# A nanobody on a thiamine-binding domain protein

The surface this nanobody covers is a largely nonpolar patch of strands, loops and a short stretch of helix. It belongs to a thiamine-binding protein domain-containing protein from Actinomycetota, possibly shown here as a single domain. All structures and binding effects are computed, not measured, and may be mistaken.

Target: MPSYRVRMVIGLVHAGVDPADVLPQAVAAGRARTAVESGQVDLVRGLPCVTVRFEAADDLEAARVGRAVVERVDELAVVETSRITRRTGNRWSPMRA

Starting nanobody: QVQLQESGGGLVQAGGSLRLSCAASERTSNPLIMGWFRQGPGKEREFAAAILLLADIAYYADSVKGRFTISRDNDKNTVYLQMNSLKPDDTAVYYCAARRYFRGGYVSEPDDYDYWGQGTQVTVSS

Co-folded model of the target and the binder:
Amino acid sequence: MPSYRVRMVIGLVHAGVDPADVLPQAVAAGRARTAVESGQVDLVRGLPCVTVRFEAADDLEAARVGRAVVERVDELAVVETSRITRRTGNRWSPMRA
Amino acid sequence: QVQLQESGGGLVQAGGSLRLSCAASERTSNPLIMGWFRQGPGKEREFAAAILLLADIAYYADSVKGRFTISRDNDKNTVYLQMNSLKPDDTAVYYCAARRYFRGGYVSEPDDYDYWGQGTQVTVSS
Repeated sequence: MPSYRVRMVIGLVHAGVDPADVLPQAVAAGRARTAVESGQVDLVRGLPCVTVRFEAADDLEAARVGRAVVERVDELAVVETSRITRRTGNRWSPMRA
Repeated sequence: QVQLQESGGGLVQAGGSLRLSCAASERTSNPLIMGWFRQGPGKEREFAAAILLLADIAYYADSVKGRFTISRDNDKNTVYLQMNSLKPDDTAVYYCAARRYFRGGYVSEPDDYDYWGQGTQVTVSS
């Protein structure tokens, strides 16, 4: 099955939310729909990012999974930007129609 | 408005240990990053450690790596700096700082931090 990832830049965490809950809840939202390979928090070019890597049969399913993950995270934090990419070899590429 | 309160500074012999604490006075907005900076006599303020609170990911200056550990309290917005194997060169005023909003930049850049504590003195005698 192809591997995809959704990467979300976090602007701030909503009042009353523990920042440490954001990644577990993002992973749980993905797992409700498909196999999640990993979840990760890091700084990407100084930007705080939450990334969920998951399997999907095709780009259409990947878009549905990514949307569900972003919607869940948006309840907890401000998602400034999000991007879904597909793994091709050793690279992560934009999705194709 | 968030105010940061450092504690735990003091005098310690070389080779000793000390733990600094930094607590926020209010929890209405949680910072994304909390950090420790230090300023020794006649020196510029320098980065020591920071923690990204989304996943407790720690970052360290090379000068303290392996000796200092930054962590947070599971149930509170309190951050600790455990300082082991202290050296006279670690003598400084230690400042807690926080970033609530994303603006880009490096965790080591003091100008990117929104809130600062008053500082706590750490003195390491030989």

Residues are numbered sequentially along each chain, not by an antibody scheme. Every replacement is in the binder, whose binding loops are CDR1, CDR2 and CDR3. Each mutant is built from and compared with the incumbent, the best design so far.

## The nonpolar face

If L32S/Y59F were the only difference from the starting design, would binding remain the same?

Prediction: No, it would fall sharply. Leu32 in CDR1 rests against target Leu12, and Tyr59 in CDR2 against target Leu43. Serine gives up nonpolar surface and phenylalanine a hydroxyl. The mutant cannot be placed reliably, and either replacement could be responsible.

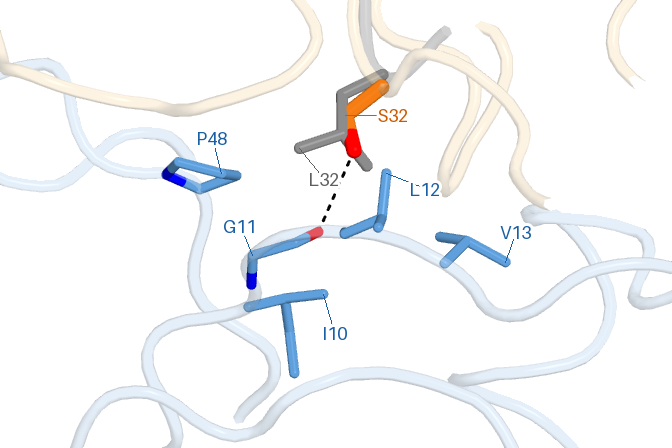
L32S near target Leu12 and Val13, with the old side chain gray, the new one orange and target residues blue. The close-ups each come from a single predicted structure, whose polar contacts are dashed; the text goes by what most predictions agree on, which may be fewer bonds.

True or false: L54K/Y101H changes binding very little.

Prediction: False; binding deteriorates greatly, with no dependable pose. Leu54 in CDR2 nestles among target Ile10, Pro19, Val22 and Val41, where lysine's charge is probably costly. Histidine also shrinks the CDR3 ring that meets target Leu12.

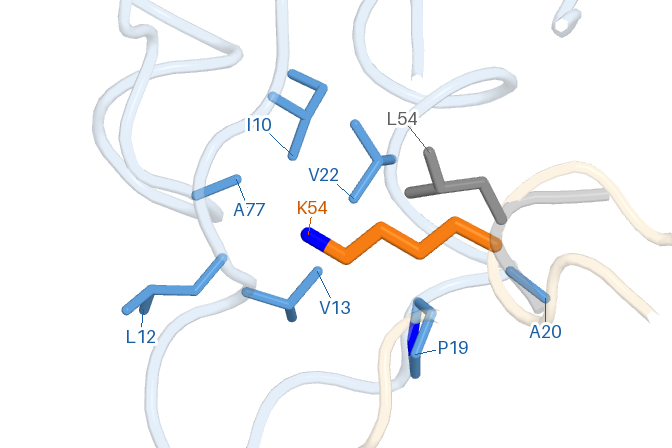
L54K laid onto the earlier design's pose, near target Ile10, Pro19 and Val22.

Is binding preserved in the L54N/Y101R mutant?

Prediction: No, it is much reduced, and the pose is again uncertain. Asparagine is neutral, but its amide would find few partners in that hydrophobic pocket. The accompanying arginine prevents a verdict on position 54 alone.

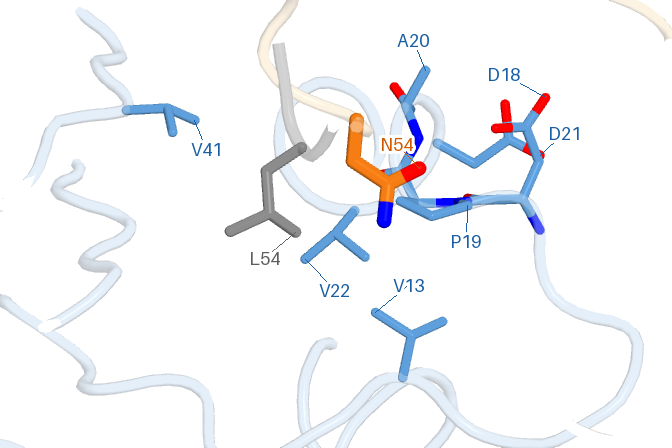
L54N laid onto the earlier design's pose, near target Pro19, Val22 and Val41.

## Around target Leu12 and Pro19

Does R100L affect how the nanobody binds?

Prediction: It seems to: binding improves. Arg100 in CDR3 only grazes target Gly11 and Leu12, whereas leucine settles against Leu12. An uncharged side chain probably suits this spot better, even though binder Phe102 loses its backbone hydrogen bond to target Gly11. This mutant becomes the incumbent.

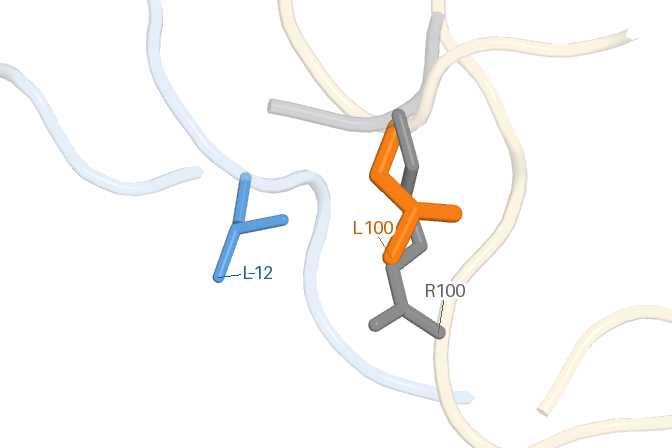
R100L beside target Leu12.

Suppose L32I/L54M is introduced. What happens to binding?

Prediction: It decreases. Met54 reaches the same four pocket residues, while position 32 shifts from target Val13 to Leu12 and Pro48. Binder Leu52 gains target Asp42, but binder Leu53 loses the incumbent's backbone hydrogen bond to target Ala20, and binder Ile57 leaves target Val41. Shape may matter as well as hydrophobicity.

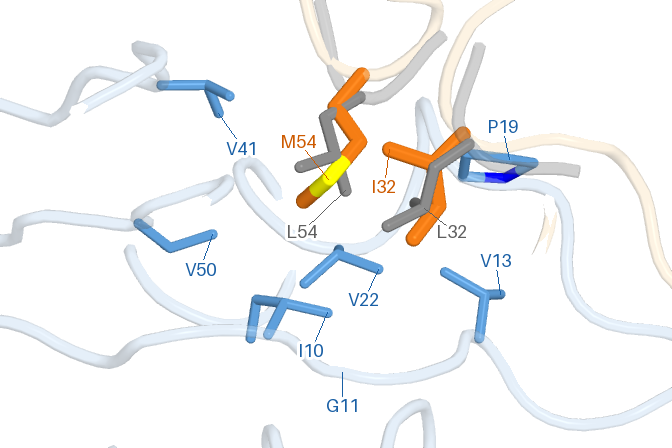
L32I/L54M among target Ile10, Val13, Pro19, Val22 and Val41.

With P31R swapped in, does the nanobody hold the target any differently?

Prediction: Yes, it loses much of its hold, and no trustworthy pose emerges. Pro31 in CDR1 merely brushes target Pro19, so little direct contact is at stake. A long, charged side chain may simply not fit here.

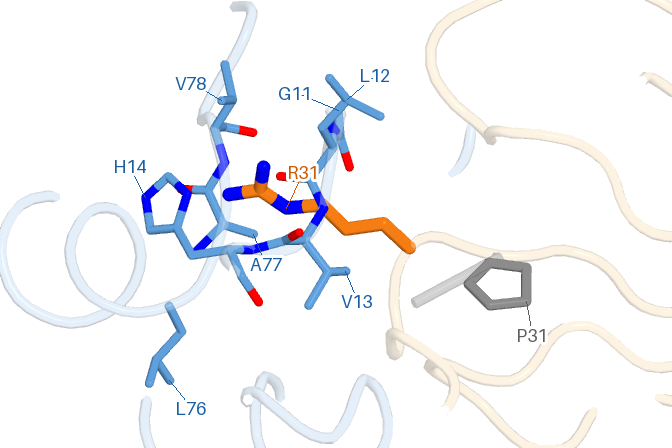
P31R laid onto the earlier design's pose, near target Leu12, Val13 and His14.

## CDR2 and its neighboring loops

If L54F/Y101R were the only difference from the incumbent, would binding remain the same?

Prediction: No, it would drop steeply, leaving no convincing pose. Phenylalanine is nonpolar but may be too bulky for Leu54's pocket. The loss of Tyr101's ring from target Gly11 and Leu12 is not tested separately.

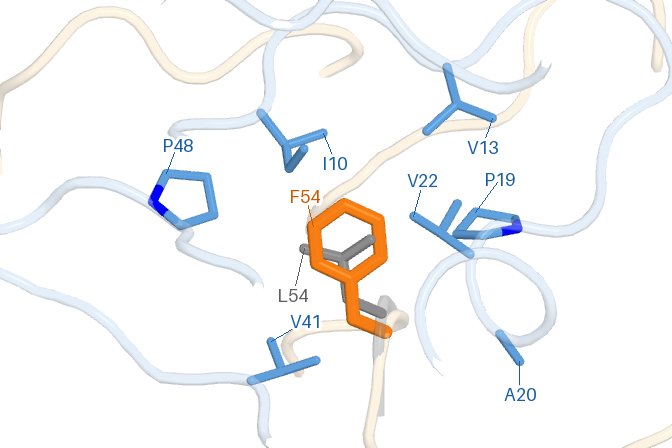
L54F near target Ile10, Pro19, Val22 and Val41.

True or false: N30M/L53I leaves binding nearly unchanged.

Prediction: False; it deteriorates badly, and the pose is unresolved. Asn30 in CDR1 hydrogen-bonds to the backbone of target Val17, which methionine's side chain cannot do in the same way. Both Asn30 and Leu53 lean on target Pro19, and isoleucine's branching near the backbone might disturb Leu53's bond to target Ala20.

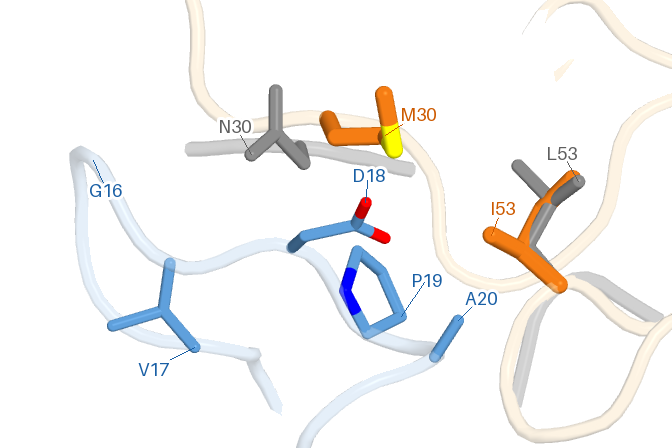
N30M/L53I near target Val17, Pro19 and Ala20.

Does the L52F/I57T mutant preserve binding?

Prediction: No, it is reduced. Phe52 extends leucine's contact with target Leu43 to Val41, Asp42 and Pro48. However, the smaller, more polar Thr57 lets go of target Val41, and binder Leu32 leaves target Val13. Touching more residues at one position does not guarantee a better interface.

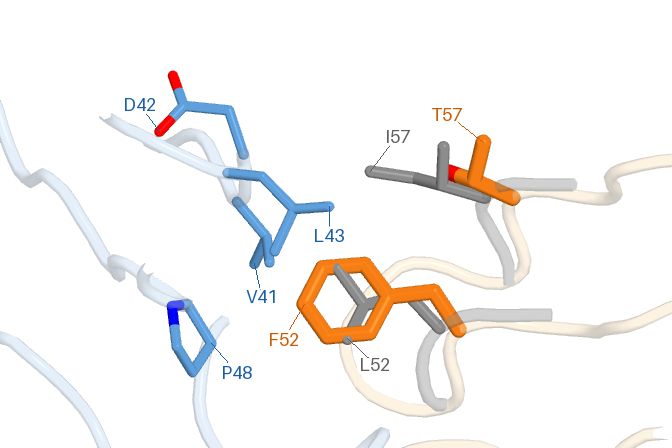
L52F/I57T beside target Val41, Asp42, Leu43 and Pro48.

Does L54V/G104N have any effect on binding?

Prediction: It seems to: binding weakens greatly, with no credible pose. Valine may underfill Leu54's pocket. In CDR3, Gly104 makes a backbone hydrogen bond with target Gly46, and adding a side chain could hinder that approach.

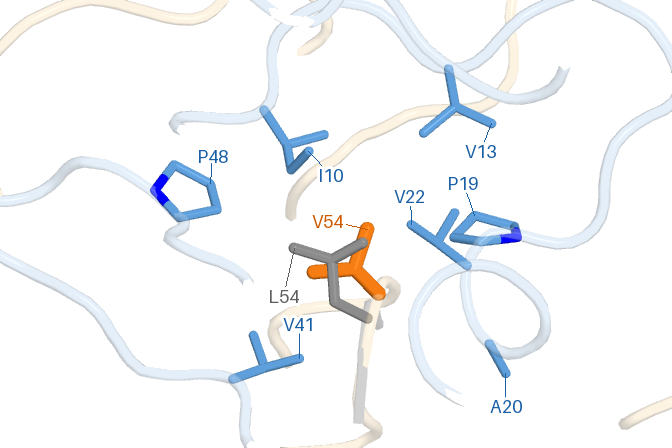
L54V near target Ile10, Pro19, Val22 and Val41.

## CDR3, from target Gly11 to Pro48

What happens to binding when L100Y is introduced?

Prediction: It stays about level, so the incumbent remains. Tyrosine only skims target Leu12. Binder Thr28 gains a backbone hydrogen bond to target Gly16, while Leu53 loses its bond to target Ala20. The earlier gain at position 100 may owe more to removing arginine than to leucine's particular fit.

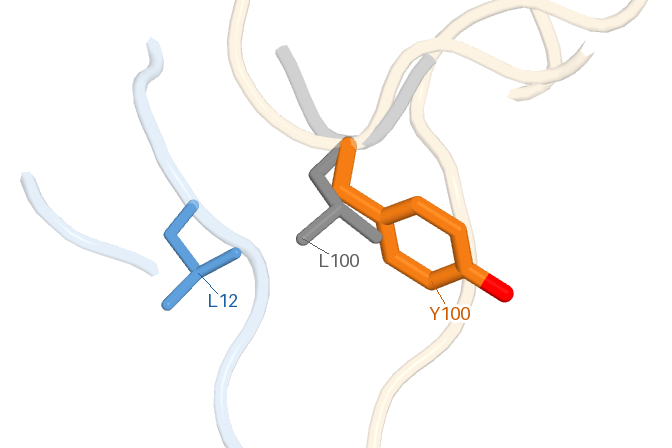
L100Y beside target Leu12.

If Y101K is swapped in, does the hold on the target change?

Prediction: Not really, and the incumbent stays. Lysine lies against target Gly11 and Leu12 as tyrosine does, presumably using its hydrocarbon stem. Binder Leu32 gains target Ile10, and the bond to target Ala20 drops out. Position 101 appears not to need a ring.

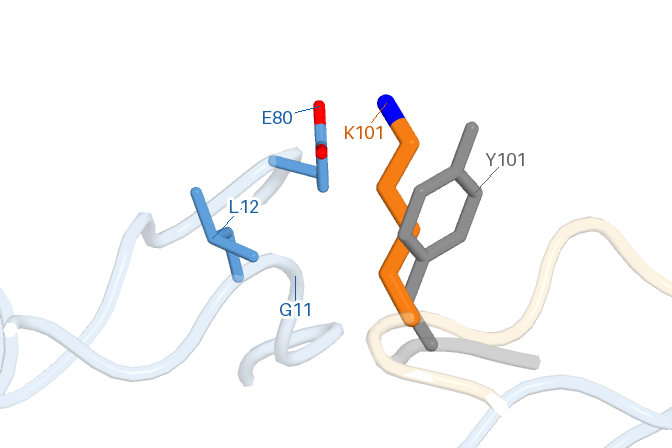
Y101K near target Gly11, Leu12 and Glu80.

If V107I were the only difference from the incumbent, would binding remain the same?

Prediction: Yes, about the same. The extra carbon turns a glancing touch on target Leu43 into a firm one, and binder Phe102 regains its backbone bond to target Gly11. These contacts bring no clear benefit, and the replacement is not kept.

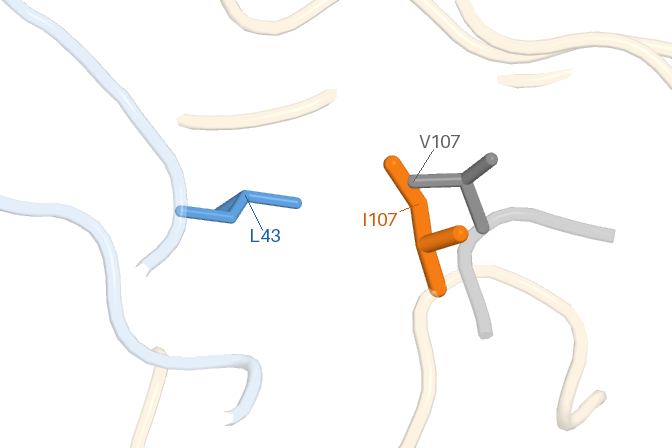
V107I beside target Leu43.

True or false: Y101R/F102M makes little difference to binding.

Prediction: False; binding improves greatly, giving a new incumbent. Arg101 keeps contact with target Leu12 and forms a salt bridge with target Glu80, which lysine does not. Flexible Met102 meets target Leu43, Gly46 and Pro48, as phenylalanine does. The salt bridge is a plausible contributor, though neither replacement is isolated. Arginine's earlier poor showings now point toward the accompanying changes at Leu54.

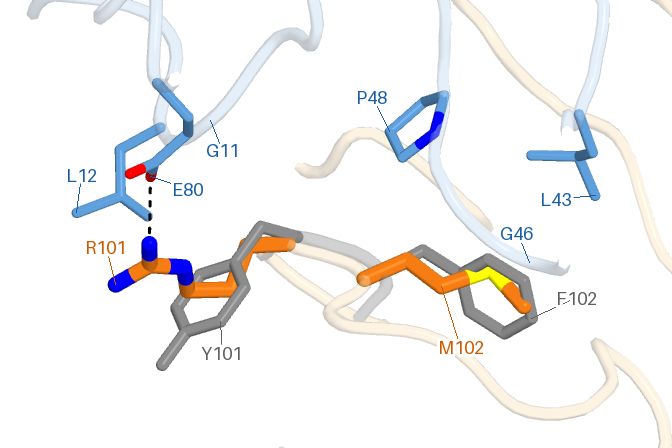
Y101R/F102M among target Leu12, Leu43, Gly46, Pro48 and Glu80.

Is binding maintained in the L53F/R103N mutant?

Prediction: No, it is greatly reduced. Phe53 still meets target Pro19 but lacks the backbone bond to Ala20, and Asn103 gives up arginine's faint contact with target Gly46 and Leu47. Binder Met102 trades target Leu43 for Leu47, and Gly104 loses its bond to target Gly46. Binder Leu32's new contacts with target Ile10 and Gly11 apparently cannot compensate.

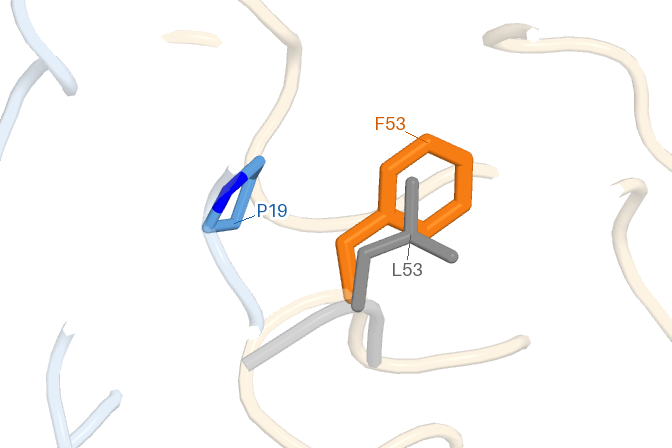
L53F beside target Pro19.

Does G104H affect binding?

Prediction: It seems to: binding weakens. The backbone hydrogen bond to target Gly46 disappears, histidine only brushes target Gly46 and Leu47, and binder Met102 also loses Gly46. Glycine's small size and backbone freedom probably let the two loops meet.

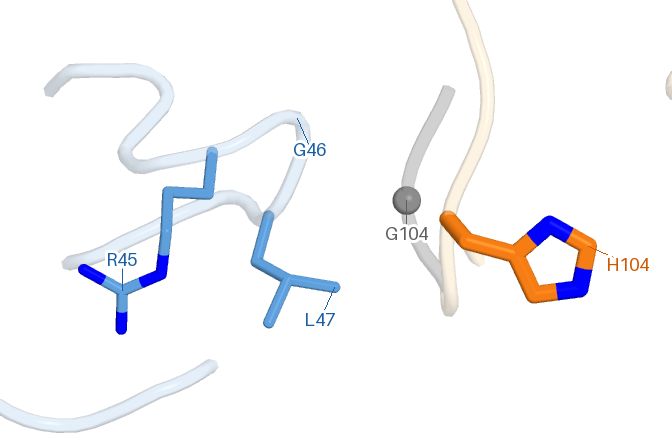
G104H near target Arg45, Gly46 and Leu47.

## The loops around target Val13 and Pro19

Suppose L52N/L53I is introduced. How does binding respond?

Prediction: It decreases sharply, and the mutant finds no reliable placement. Asparagine puts a polar group where Leu52 covers target Leu43, while isoleucine alters the neighbor that meets target Pro19 and Ala20. Either could unsettle CDR2.

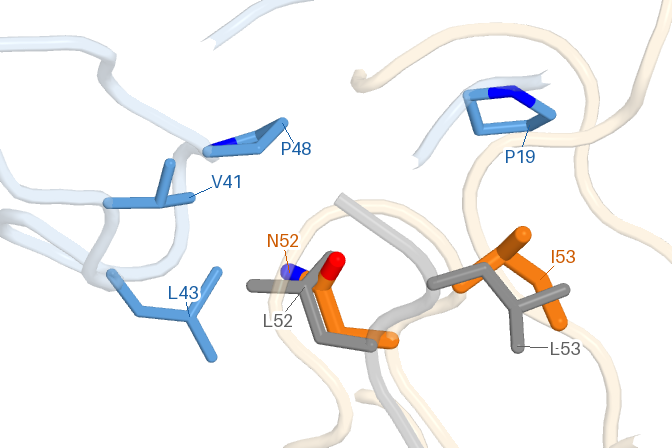
L52N/L53I near target Pro19, Val41, Leu43 and Pro48.

With P31A/R99I swapped in, is the target held any differently?

Prediction: Yes, it is held better, and this mutant becomes the incumbent. Ala31, like proline, hardly reaches target Pro19, and position 99 in CDR3 has no lasting target contact before or after. Binder Asn30 moves from target Val17 and Pro19 to Val13, hydrogen-bonding to its backbone, while Met102 loses target Gly46. The contacts do not clearly explain the gain, which may come from loop shape.

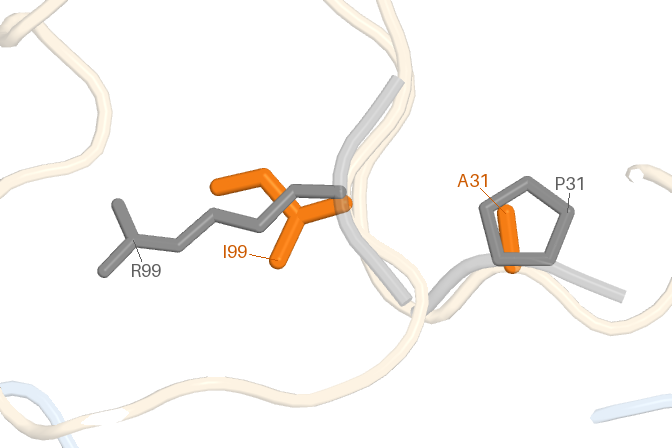
P31A/R99I, with no target residue close enough to be drawn.

If L32F/L53Y were the only difference from the incumbent, would binding remain the same?

Prediction: No, it would fall a long way, with no dependable pose. Rings replace the leucines that meet target Val13 and Pro19, and either may crowd the interface.

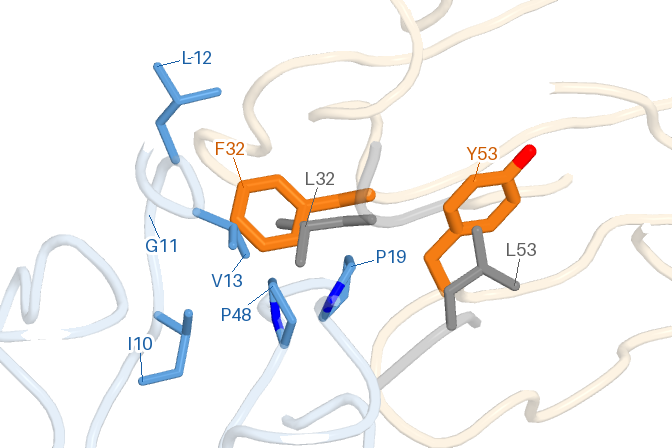
L32F/L53Y near target Leu12, Val13 and Pro19.

## The whole interface

The best design carries P31A/R99I/R100L/Y101R/F102M. It is predicted to bind far better than the start, with a confidently modelled interface.

Final nanobody: QVQLQESGGGLVQAGGSLRLSCAASERTSNALIMGWFRQGPGKEREFAAAILLLADIAYYADSVKGRFTISRDNDKNTVYLQMNSLKPDDTAVYYCAAILRMRGGYVSEPDDYDYWGQGTQVTVSS

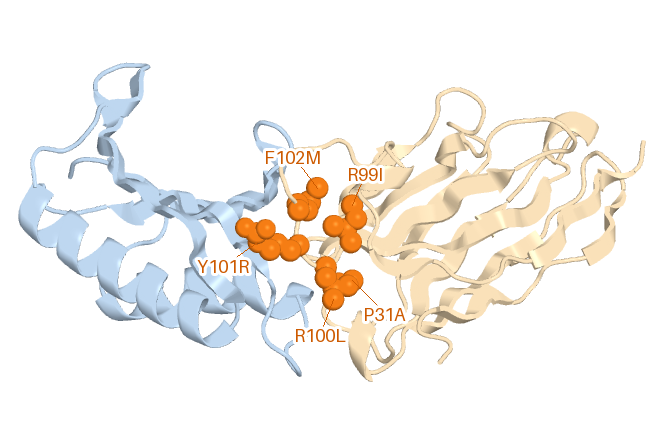
The final complex, with the target pale blue, the binder pale orange and side chains that differ from the start as orange spheres.

The predictions favor an aliphatic core in CDR2: Leu54 in the pocket of target Ile10, Pro19, Val22 and Val41, Leu53 on target Pro19, and Leu52, Ala55 and Ile57 over target Val41. Binder Tyr59 covers target Leu43, and Leu32 meets target Val13. Every mutant altering position 32, 52, 53 or 54 fares worse, though each carries two replacements, so the case for those leucines is cumulative.

In CDR3, the predictions favor an uncharged residue at 100 beside target Leu12, and Arg101, reaching target Glu80, paired with Met102 on target Leu43 and Pro48. Two more polar anchors are binder Asn30, bonded to the target backbone, and framework Arg72, whose salt bridge to target Asp18 goes untested. Ala31 and Ile99 are favored as a pair. The changes to avoid, on these predictions, are arginine at 31, a bulky replacement for Gly104, and polar, aromatic or reshaped side chains in place of the core leucines.